# Recognising a helical surface on Tho1 with a nanobody

## The site and the starting design

The target is a short helical domain of Tho1 from *Saccharomyces cerevisiae*, and the chemical problem lies in how mixed its surface is. L14 and L21 offer small greasy patches, and N18, N25, Q38 and N42 want hydrogen-bonding partners. Charges of both signs sit close together: D35 and E45 are acidic, while R39, R43 and K46 are basic. A binder must therefore match grease, polarity and charge within a small area.

Target sequence: GSALSPEEIKAKALDLLNKKLHRANKFGQDQADIDSLQRQINRVEKFGVDLNSKLAEELGLVSRKNE

The binder is a nanobody, numbered sequentially along its chain. It meets the helices with its three variable loops (CDR1 to CDR3) and some framework residues.

Starting design: QVQLVESGGGLVQAGGSLRLSCAASGSSFSDATMGWYRQAPGKQRELVATITPSGLTFYADSVKGRFTISRDNAKNTVYLQMNSLKPEDTAVYYCRHLSSTYPGSTFYWGQGTQVTVSS

Modelled complex:
């Protein structure tokens, strides 16, 4: 297979962010952290994942060798 | 500006069920993530459940399998079906609206509805 589709990228991003949200909620991180994750989820849902973002790097969508 | 009105709280015996509703007005509901939080006396407010515009849900571990969040975009309403209620579910339940526009995202809170679960 070749590169991931925009839909696959979006799904992976949402899964990662939901896992982060779950951890933040479980371990009692402050409301600002939870709010930030919820804002990120909303942005990904509406706009997809920006390949120049830190989120894309965390998902392994950006090669370190090309930087 | 968004206004949120919760309803459906009350006193219920352990093992019982309640359905909370939250009606939103004054903004684009279909583009918002809706959520339920709760706060018991002397405890930190905690996230209970969320539902995104696309229908992606999140549940706290303490309620997973017992609570179901849903939305009806035609009625600008989010619901929380609470089954198998336990005394530890006793809290004020707050509806929250997160607008979808970034960086202009704004959280709006309802006034809360009391849920009391007796043993």
């Amino acid at each position: 297979g070749s590169a991931l589709s925009p839909e696959e990228i979006k799904a992976k991003a949402l899964d990662l962010l939901n896992k982060k949200l779950h951890r933040a909620n479980k371990f009692g991180q402050d409301q600002a952290d939870i709010d930030s994750l919820q804002r990120q989820i909303n942005r990904v849902e509406k706009f997809g994942v920006d390949l120049n973002s830190k989120l894309a790097e965390e998902l392994g969508l950006v090669s370190r060798k090309n930087e | 500006q968004v206004q949120l009105v919760e309803s459906g709280g009350g006193l219920v015996q352990a093992g019982g069920s309640l359905r909370l509703s939250c009606a939103a007005s004054g903004s684009s509901f279909s583009d918002a993530t809706m959520g339920w939080y709760r706060q018991a006396p002397g405890k930190q407010r905690e996230l209970v459940a969320t539902i995104t515009p696309s229908g992606l849900t999140f549940y706290a571990d303490s309620v997973k399998g017992r609570f179901t969040i849903s939305r009806d975009n035609a009625k600008n309403t989010v619901y929380l079906q609470m089954n198998s209620l336990k005394p530890e579910d006793t809290a004020v339940y707050y509806c929250r609206h997160l607008s979808s526009t970034y960086p202009g995202s704004t959280f709006y809170w309802g006034q809360g509805t009391q849920v009391t679960v007796s043993s």

Structures and binding outcomes alike are computed here, not measured, and experiments could disagree with them. Each design is compared with the best design so far, which at first is the starting design.

## CDR2 against L21, and the CDR3 loop

The first design carries T50L/F58M, both in or beside CDR2. T50 makes only marginal contact with the target's Q38, whereas F58 lies against L21, H22 and N25. Binding of this nanobody to Tho1, given T50L/F58M, is predicted to drop by a large margin, and the best design so far is kept. The model finds no reliable placement for either new side chain. Methionine lacks the aromatic ring of F58, which may matter, but the pair cannot be separated.

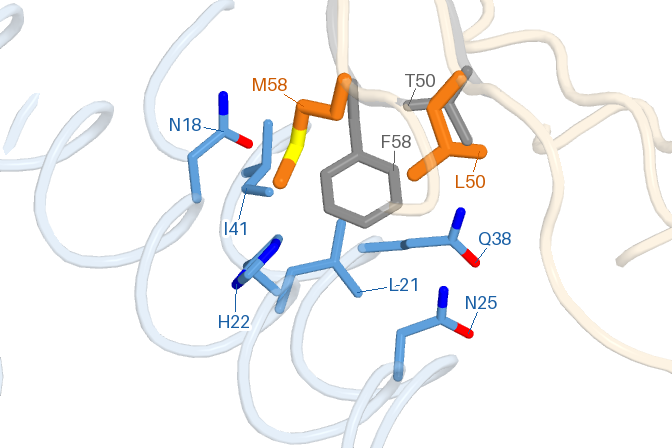
T50L/F58M laid onto the earlier design's pose, with the old side chains gray, the new ones orange and the target's L21, H22, N25, N18, Q38 and I41 blue. Each close-up shows one of several predicted models, with close polar atoms joined by dashes; the discussion ignores those that don't recur across predictions.

The next design carries P103Y, in CDR3. P103 has no lasting contact with the target. Assuming the binder acquires P103Y, the complex with Tho1 is expected to be more stable, and this replacement is carried forward. Y103 does not touch the target steadily either. The new contacts arise elsewhere: the binder's D31 forms a salt bridge with K46, and the backbone of T101 hydrogen-bonds to R43. The effect is probably indirect, though the contacts do not show how it arises.

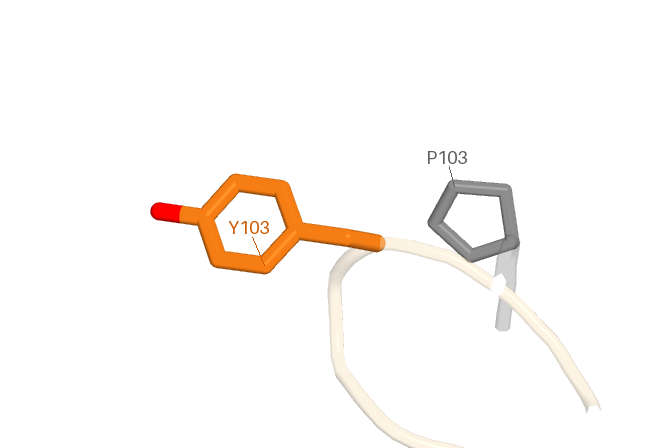
P103Y in CDR3, with no target residue close enough to be drawn.

T52V/S100G follows. T52, in CDR2, hydrogen-bonds to the target's E45 and lies against it. S100, in CDR3, reaches N42 through both side chain and backbone, and K46 through its backbone. Between T52V/S100G and the best design so far, the computed binding gives a large advantage to the latter, which stands. Neither new residue is placed with confidence. Valine cannot hydrogen-bond through its side chain and glycine has none to offer, so lost polar contacts are a plausible cause, with the two shares unknown.

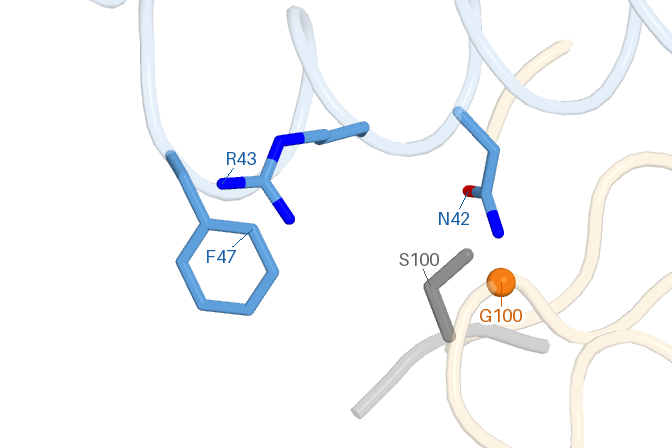
S100G in CDR3, near the target's N42, R43 and F47.

## F58, T33 and the R96 charge pair

P53A/F58Y returns to CDR2. P53 lies only at the fringe of N42 and E45, while F58 keeps its place against L21, H22 and N25. Binding to Tho1, given P53A/F58Y, is predicted to stay level, and the best design so far is retained. Y58 still covers L21 and H22 and now hydrogen-bonds to N25, while A53 keeps a faint contact with E45. Tyrosine preserves the aromatic ring, which probably explains why the change is tolerated.

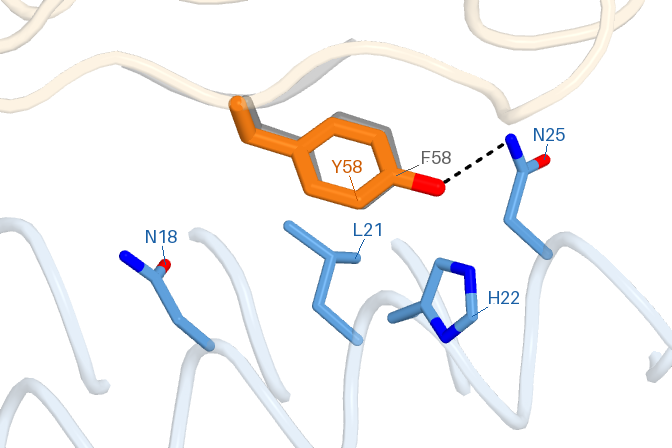
F58Y in CDR2, near the target's N18, L21, H22 and N25.

T33E/F58G joins a CDR1 position to the same CDR2 position. T33 hydrogen-bonds to the target's N42, and F58 has the contacts just described. Assuming the binder acquires T33E/F58G, the complex is expected to be far less stable, so neither replacement is kept. No trustworthy pose emerges for E33 or G58. Glycine removes the whole side chain that covered L21, a likely loss, but the added charge at position 33 may contribute as well.

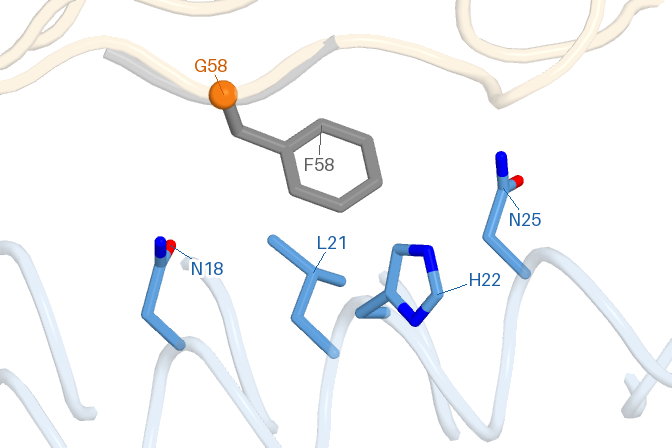
F58G laid onto the earlier design's pose, near the target's N18, L21, H22 and N25.

R96I is a single replacement in CDR3. R96 forms a salt bridge with the target's D35 and a hydrogen bond to Q38. Set against the best design so far, R96I is at a large disadvantage in predicted binding, and R96 stays. The model cannot place I96 dependably. Isoleucine carries no charge and cannot hydrogen-bond through its side chain, so D35 probably loses its partner.

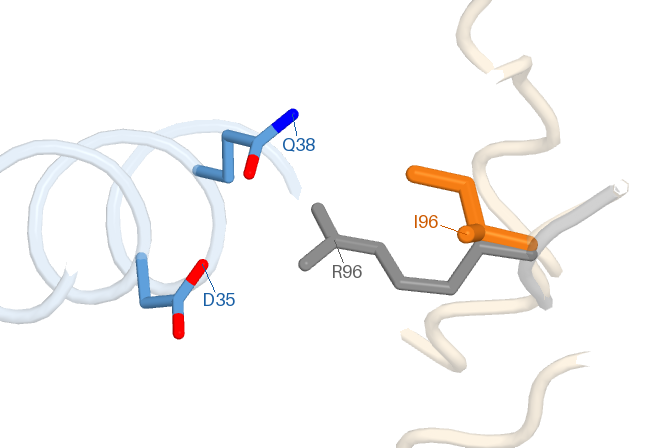
R96I laid onto the earlier design's pose, near the target's D35 and Q38.

## CDR3 over Q38, N42 and R43

F58V/S100T alters both loops. F58 covers L21, H22 and N25, and S100 holds N42 and K46 by hydrogen bonds. Binding to Tho1, given F58V/S100T, is predicted to drop, and the best design so far is unchanged. V58 reaches only L21. T100 keeps hydrogen bonds to N42 and K46 and also lies against N42 and R43. The smaller side chain at 58 is the more visible loss, though the design does not isolate it.

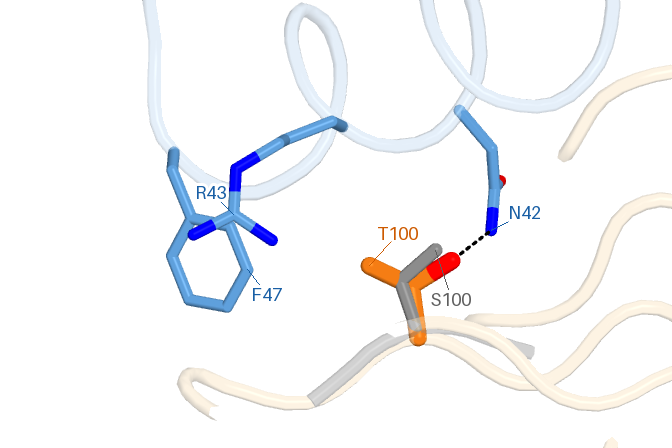
S100T in CDR3, near the target's N42, R43 and F47.

L98D is a single replacement in CDR3. L98 rests against the target's Q38, R39 and N42. Assuming the binder acquires L98D, the complex is expected to be much less stable, and L98 is kept. D98 has no dependable pose. A small charged group is a poor substitute for a greasy side chain in close contact, which may account for the loss.

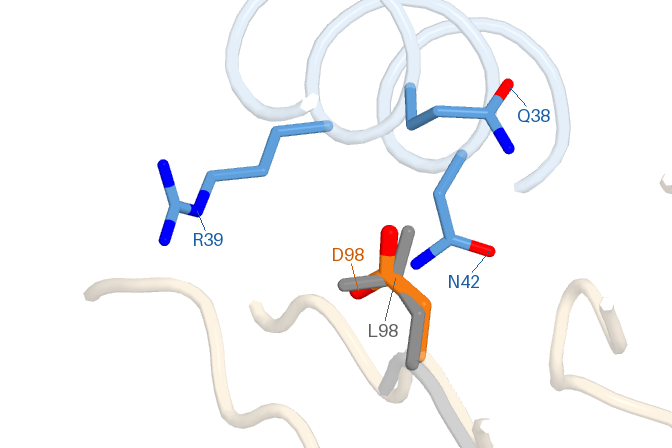
L98D in CDR3, near the target's Q38, R39 and N42.

R96W/T101I changes two CDR3 positions. R96 pairs with D35 and hydrogen-bonds to Q38, and T101 reaches R43 through its backbone. Between R96W/T101I and the best design so far, the modelled binding strongly favours the latter, which is retained. Neither new residue settles into a reliable position. Tryptophan is large but uncharged, so it cannot replace the salt bridge to D35; whether I101 adds to the loss is unclear.

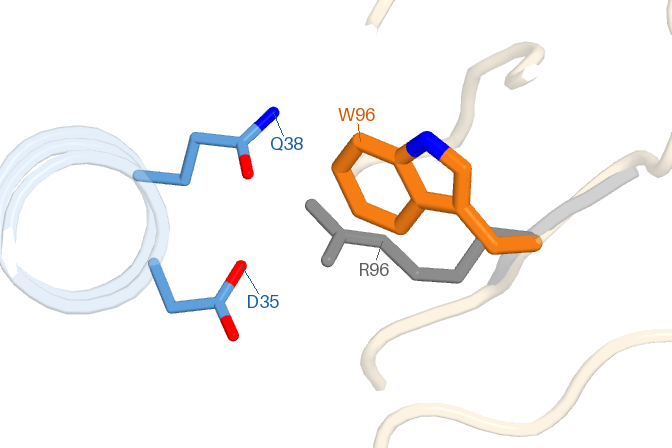
R96W laid onto the earlier design's pose, near the target's D35 and Q38.

## From E45 to K46

S54N/T101D joins CDR2 to CDR3. S54 hydrogen-bonds to the target's E45 through both backbone and side chain, and the backbone of T101 bonds to R43. Binding to Tho1, given S54N/T101D, is predicted to rise, and both replacements are carried forward. N54 keeps its backbone hydrogen bond and lies against E45, D101 keeps the backbone bond to R43, and G104 gains one to R43. An acidic residue near basic R43 may be favourable, but the gain cannot be assigned to either replacement.

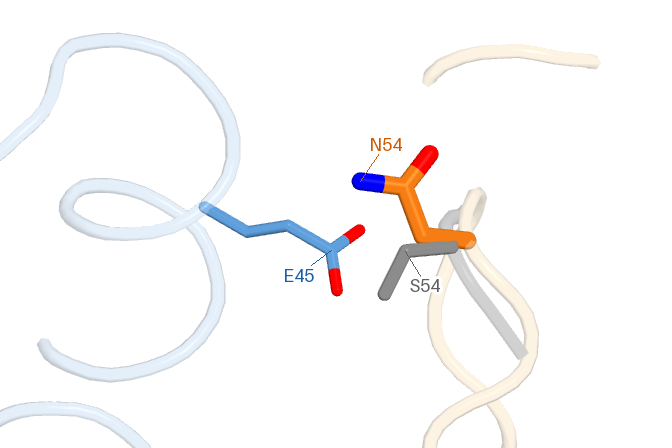
S54N in CDR2, near the target's E45.

L98M tests a subtler change at a familiar position, where L98 covers Q38, R39 and N42. Assuming the binder acquires L98M, the complex is expected to be less stable, and leucine remains. M98 touches the same three residues, and L56 now meets L14, but the D31 salt bridge with K46 and the G104 hydrogen bond to R43 disappear. Those losses may explain the result better than anything at position 98 itself.

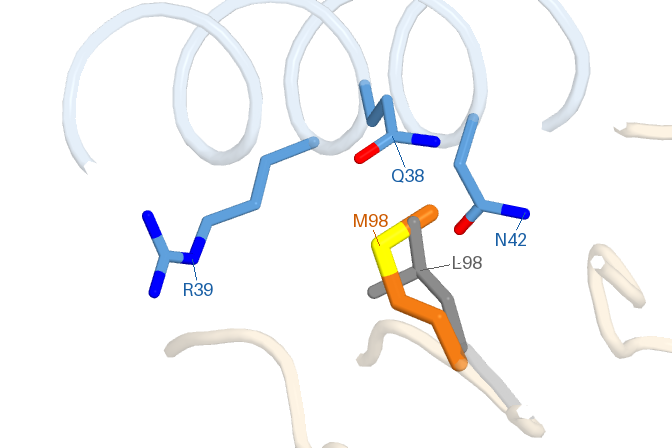
L98M in CDR3, near the target's Q38, R39 and N42.

D31E is a single replacement in CDR1, where D31 forms a salt bridge with K46. D31E and the best design so far come out as a tie in predicted binding, and D31 is kept. E31 makes the same salt bridge, which suggests that the negative charge matters more than the side chain's length.

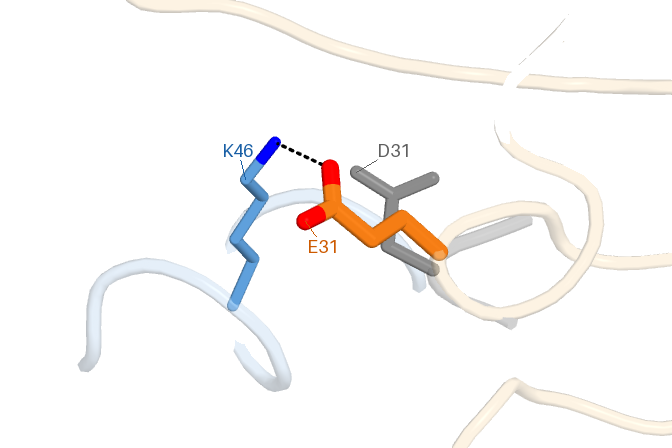
D31E in CDR1, near the target's K46.

F58V/L98F changes two residues that cover the helices: F58 over L21, H22 and N25, and L98 over Q38, R39 and N42. Binding to Tho1, given F58V/L98F, is predicted to drop sharply, and the best design so far stands. V58 touches N18, L21 and H22, and F98 keeps all three of its neighbours. Elsewhere, however, the D31 salt bridge, the Y37 hydrogen bond to Q38 and the N54 backbone bond to E45 are lost. The bulkier F98 may disturb the fit, but the pairing leaves this open.

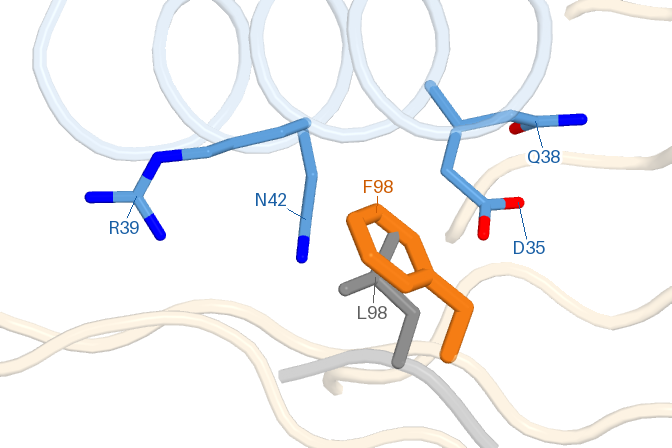
L98F in CDR3, near the target's D35, Q38, R39 and N42.

## The basic edge at R43 and K46

D101Q is a single replacement in CDR3, where the backbone of D101 hydrogen-bonds to R43. Assuming the binder acquires D101Q, the complex is expected to be far less stable, and D101 is retained. Q101 cannot be placed reliably. Glutamine is similar in polarity but has no charge, so the acidic group probably helps beside R43 and K46.

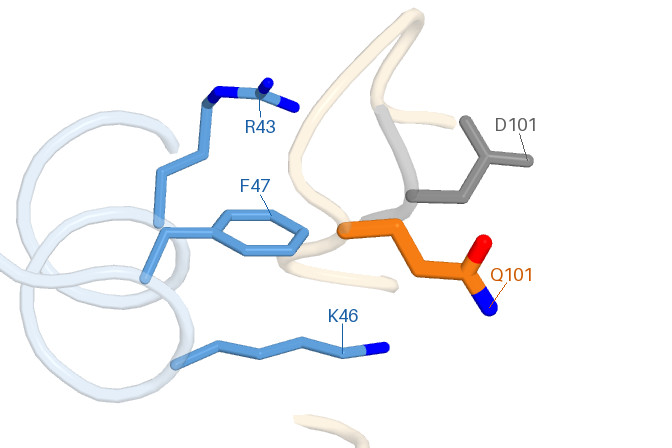
D101Q laid onto the earlier design's pose, near the target's R43, K46 and F47.

G104E is another single CDR3 replacement, at a residue whose backbone hydrogen-bonds to R43. Between G104E and the best design so far, the computed binding shows no clear preference, and G104 stays. E104 only grazes R43, while L56 gains contact with L14. The hydrogen bond from G104 is apparently not essential.

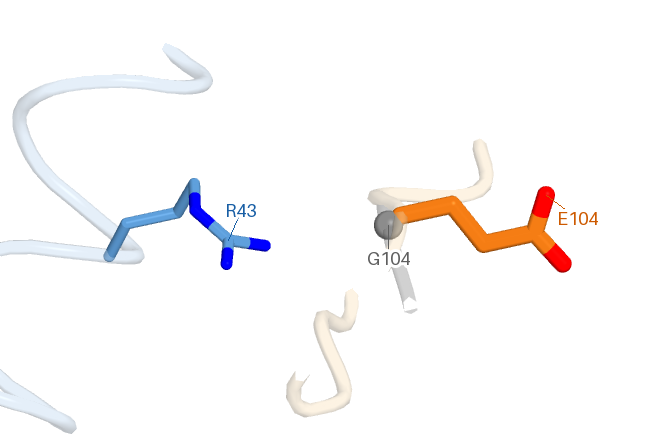
G104E in CDR3, near the target's R43.

D31M/S100D removes one acidic residue and adds another. D31 forms the salt bridge with K46, and S100 hydrogen-bonds to N42 and K46. Binding to Tho1, given D31M/S100D, is predicted to drop by a large margin, and neither replacement is adopted. M31 scarcely meets K46. D100 forms a salt bridge with R43 and keeps hydrogen bonds to N42 and K46, yet this does not rescue the design. Losing the charge at 31 is a likely contributor, though not an isolated one.

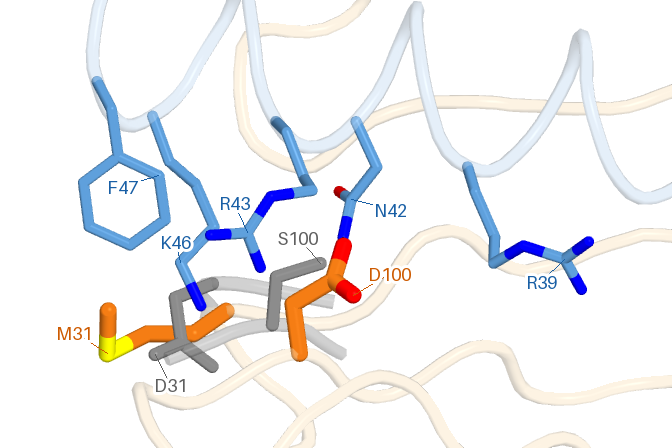
D31M/S100D, near the target's R39, N42, R43, K46 and F47.

The best design overall is therefore the starting nanobody with P103Y/S54N/T101D. It is predicted to bind far better than the starting design, through an interface modelled with moderate confidence.

Final design: QVQLVESGGGLVQAGGSLRLSCAASGSSFSDATMGWYRQAPGKQRELVATITPNGLTFYADSVKGRFTISRDNAKNTVYLQMNSLKPEDTAVYYCRHLSSDYYGSTFYWGQGTQVTVSS

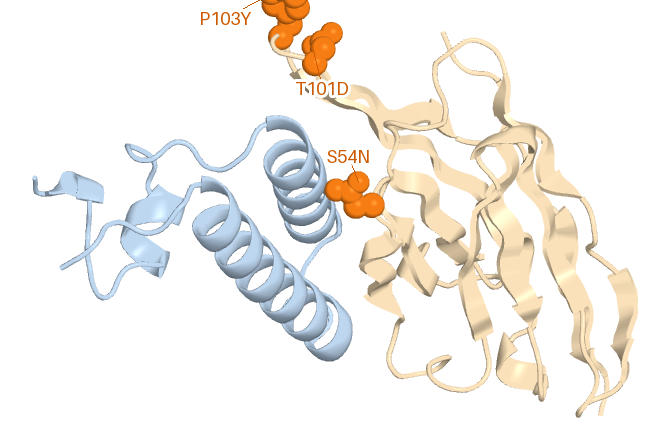
The whole final complex, with the target pale blue, the binder pale orange and the side chains that differ from the start shown as orange spheres.

## What this site wants from a binder

The predictions favour a greasy, aromatic residue at 58 to cover L21 and H22. Phenylalanine serves, and tyrosine is tolerated alongside P53A; every design with valine, methionine or glycine there fares worse, though always with a second replacement. At 98 they favour leucine over Q38, R39 and N42: methionine alone weakens the complex and aspartate alone weakens it greatly.

Charge has to be matched to its place. Arginine at 96 answers D35, and uncharged substitutes are best avoided. An acid at 31 answers K46, with aspartate and glutamate equivalent, and aspartate at 101 is strongly preferred to glutamine beside the basic edge. Yet an extra acid is not automatically useful: glutamate at 104 changes little, and aspartate at 100 appears only in a much weaker design.

Small polar residues at 33, 52 and 100 suit N42 and E45, although their replacements were never tested alone. Asparagine at 54 is compatible with E45, but its own benefit is unproven. Finally, P103Y shows that a residue without steady target contact can still improve the prediction, so contacts alone are an incomplete guide.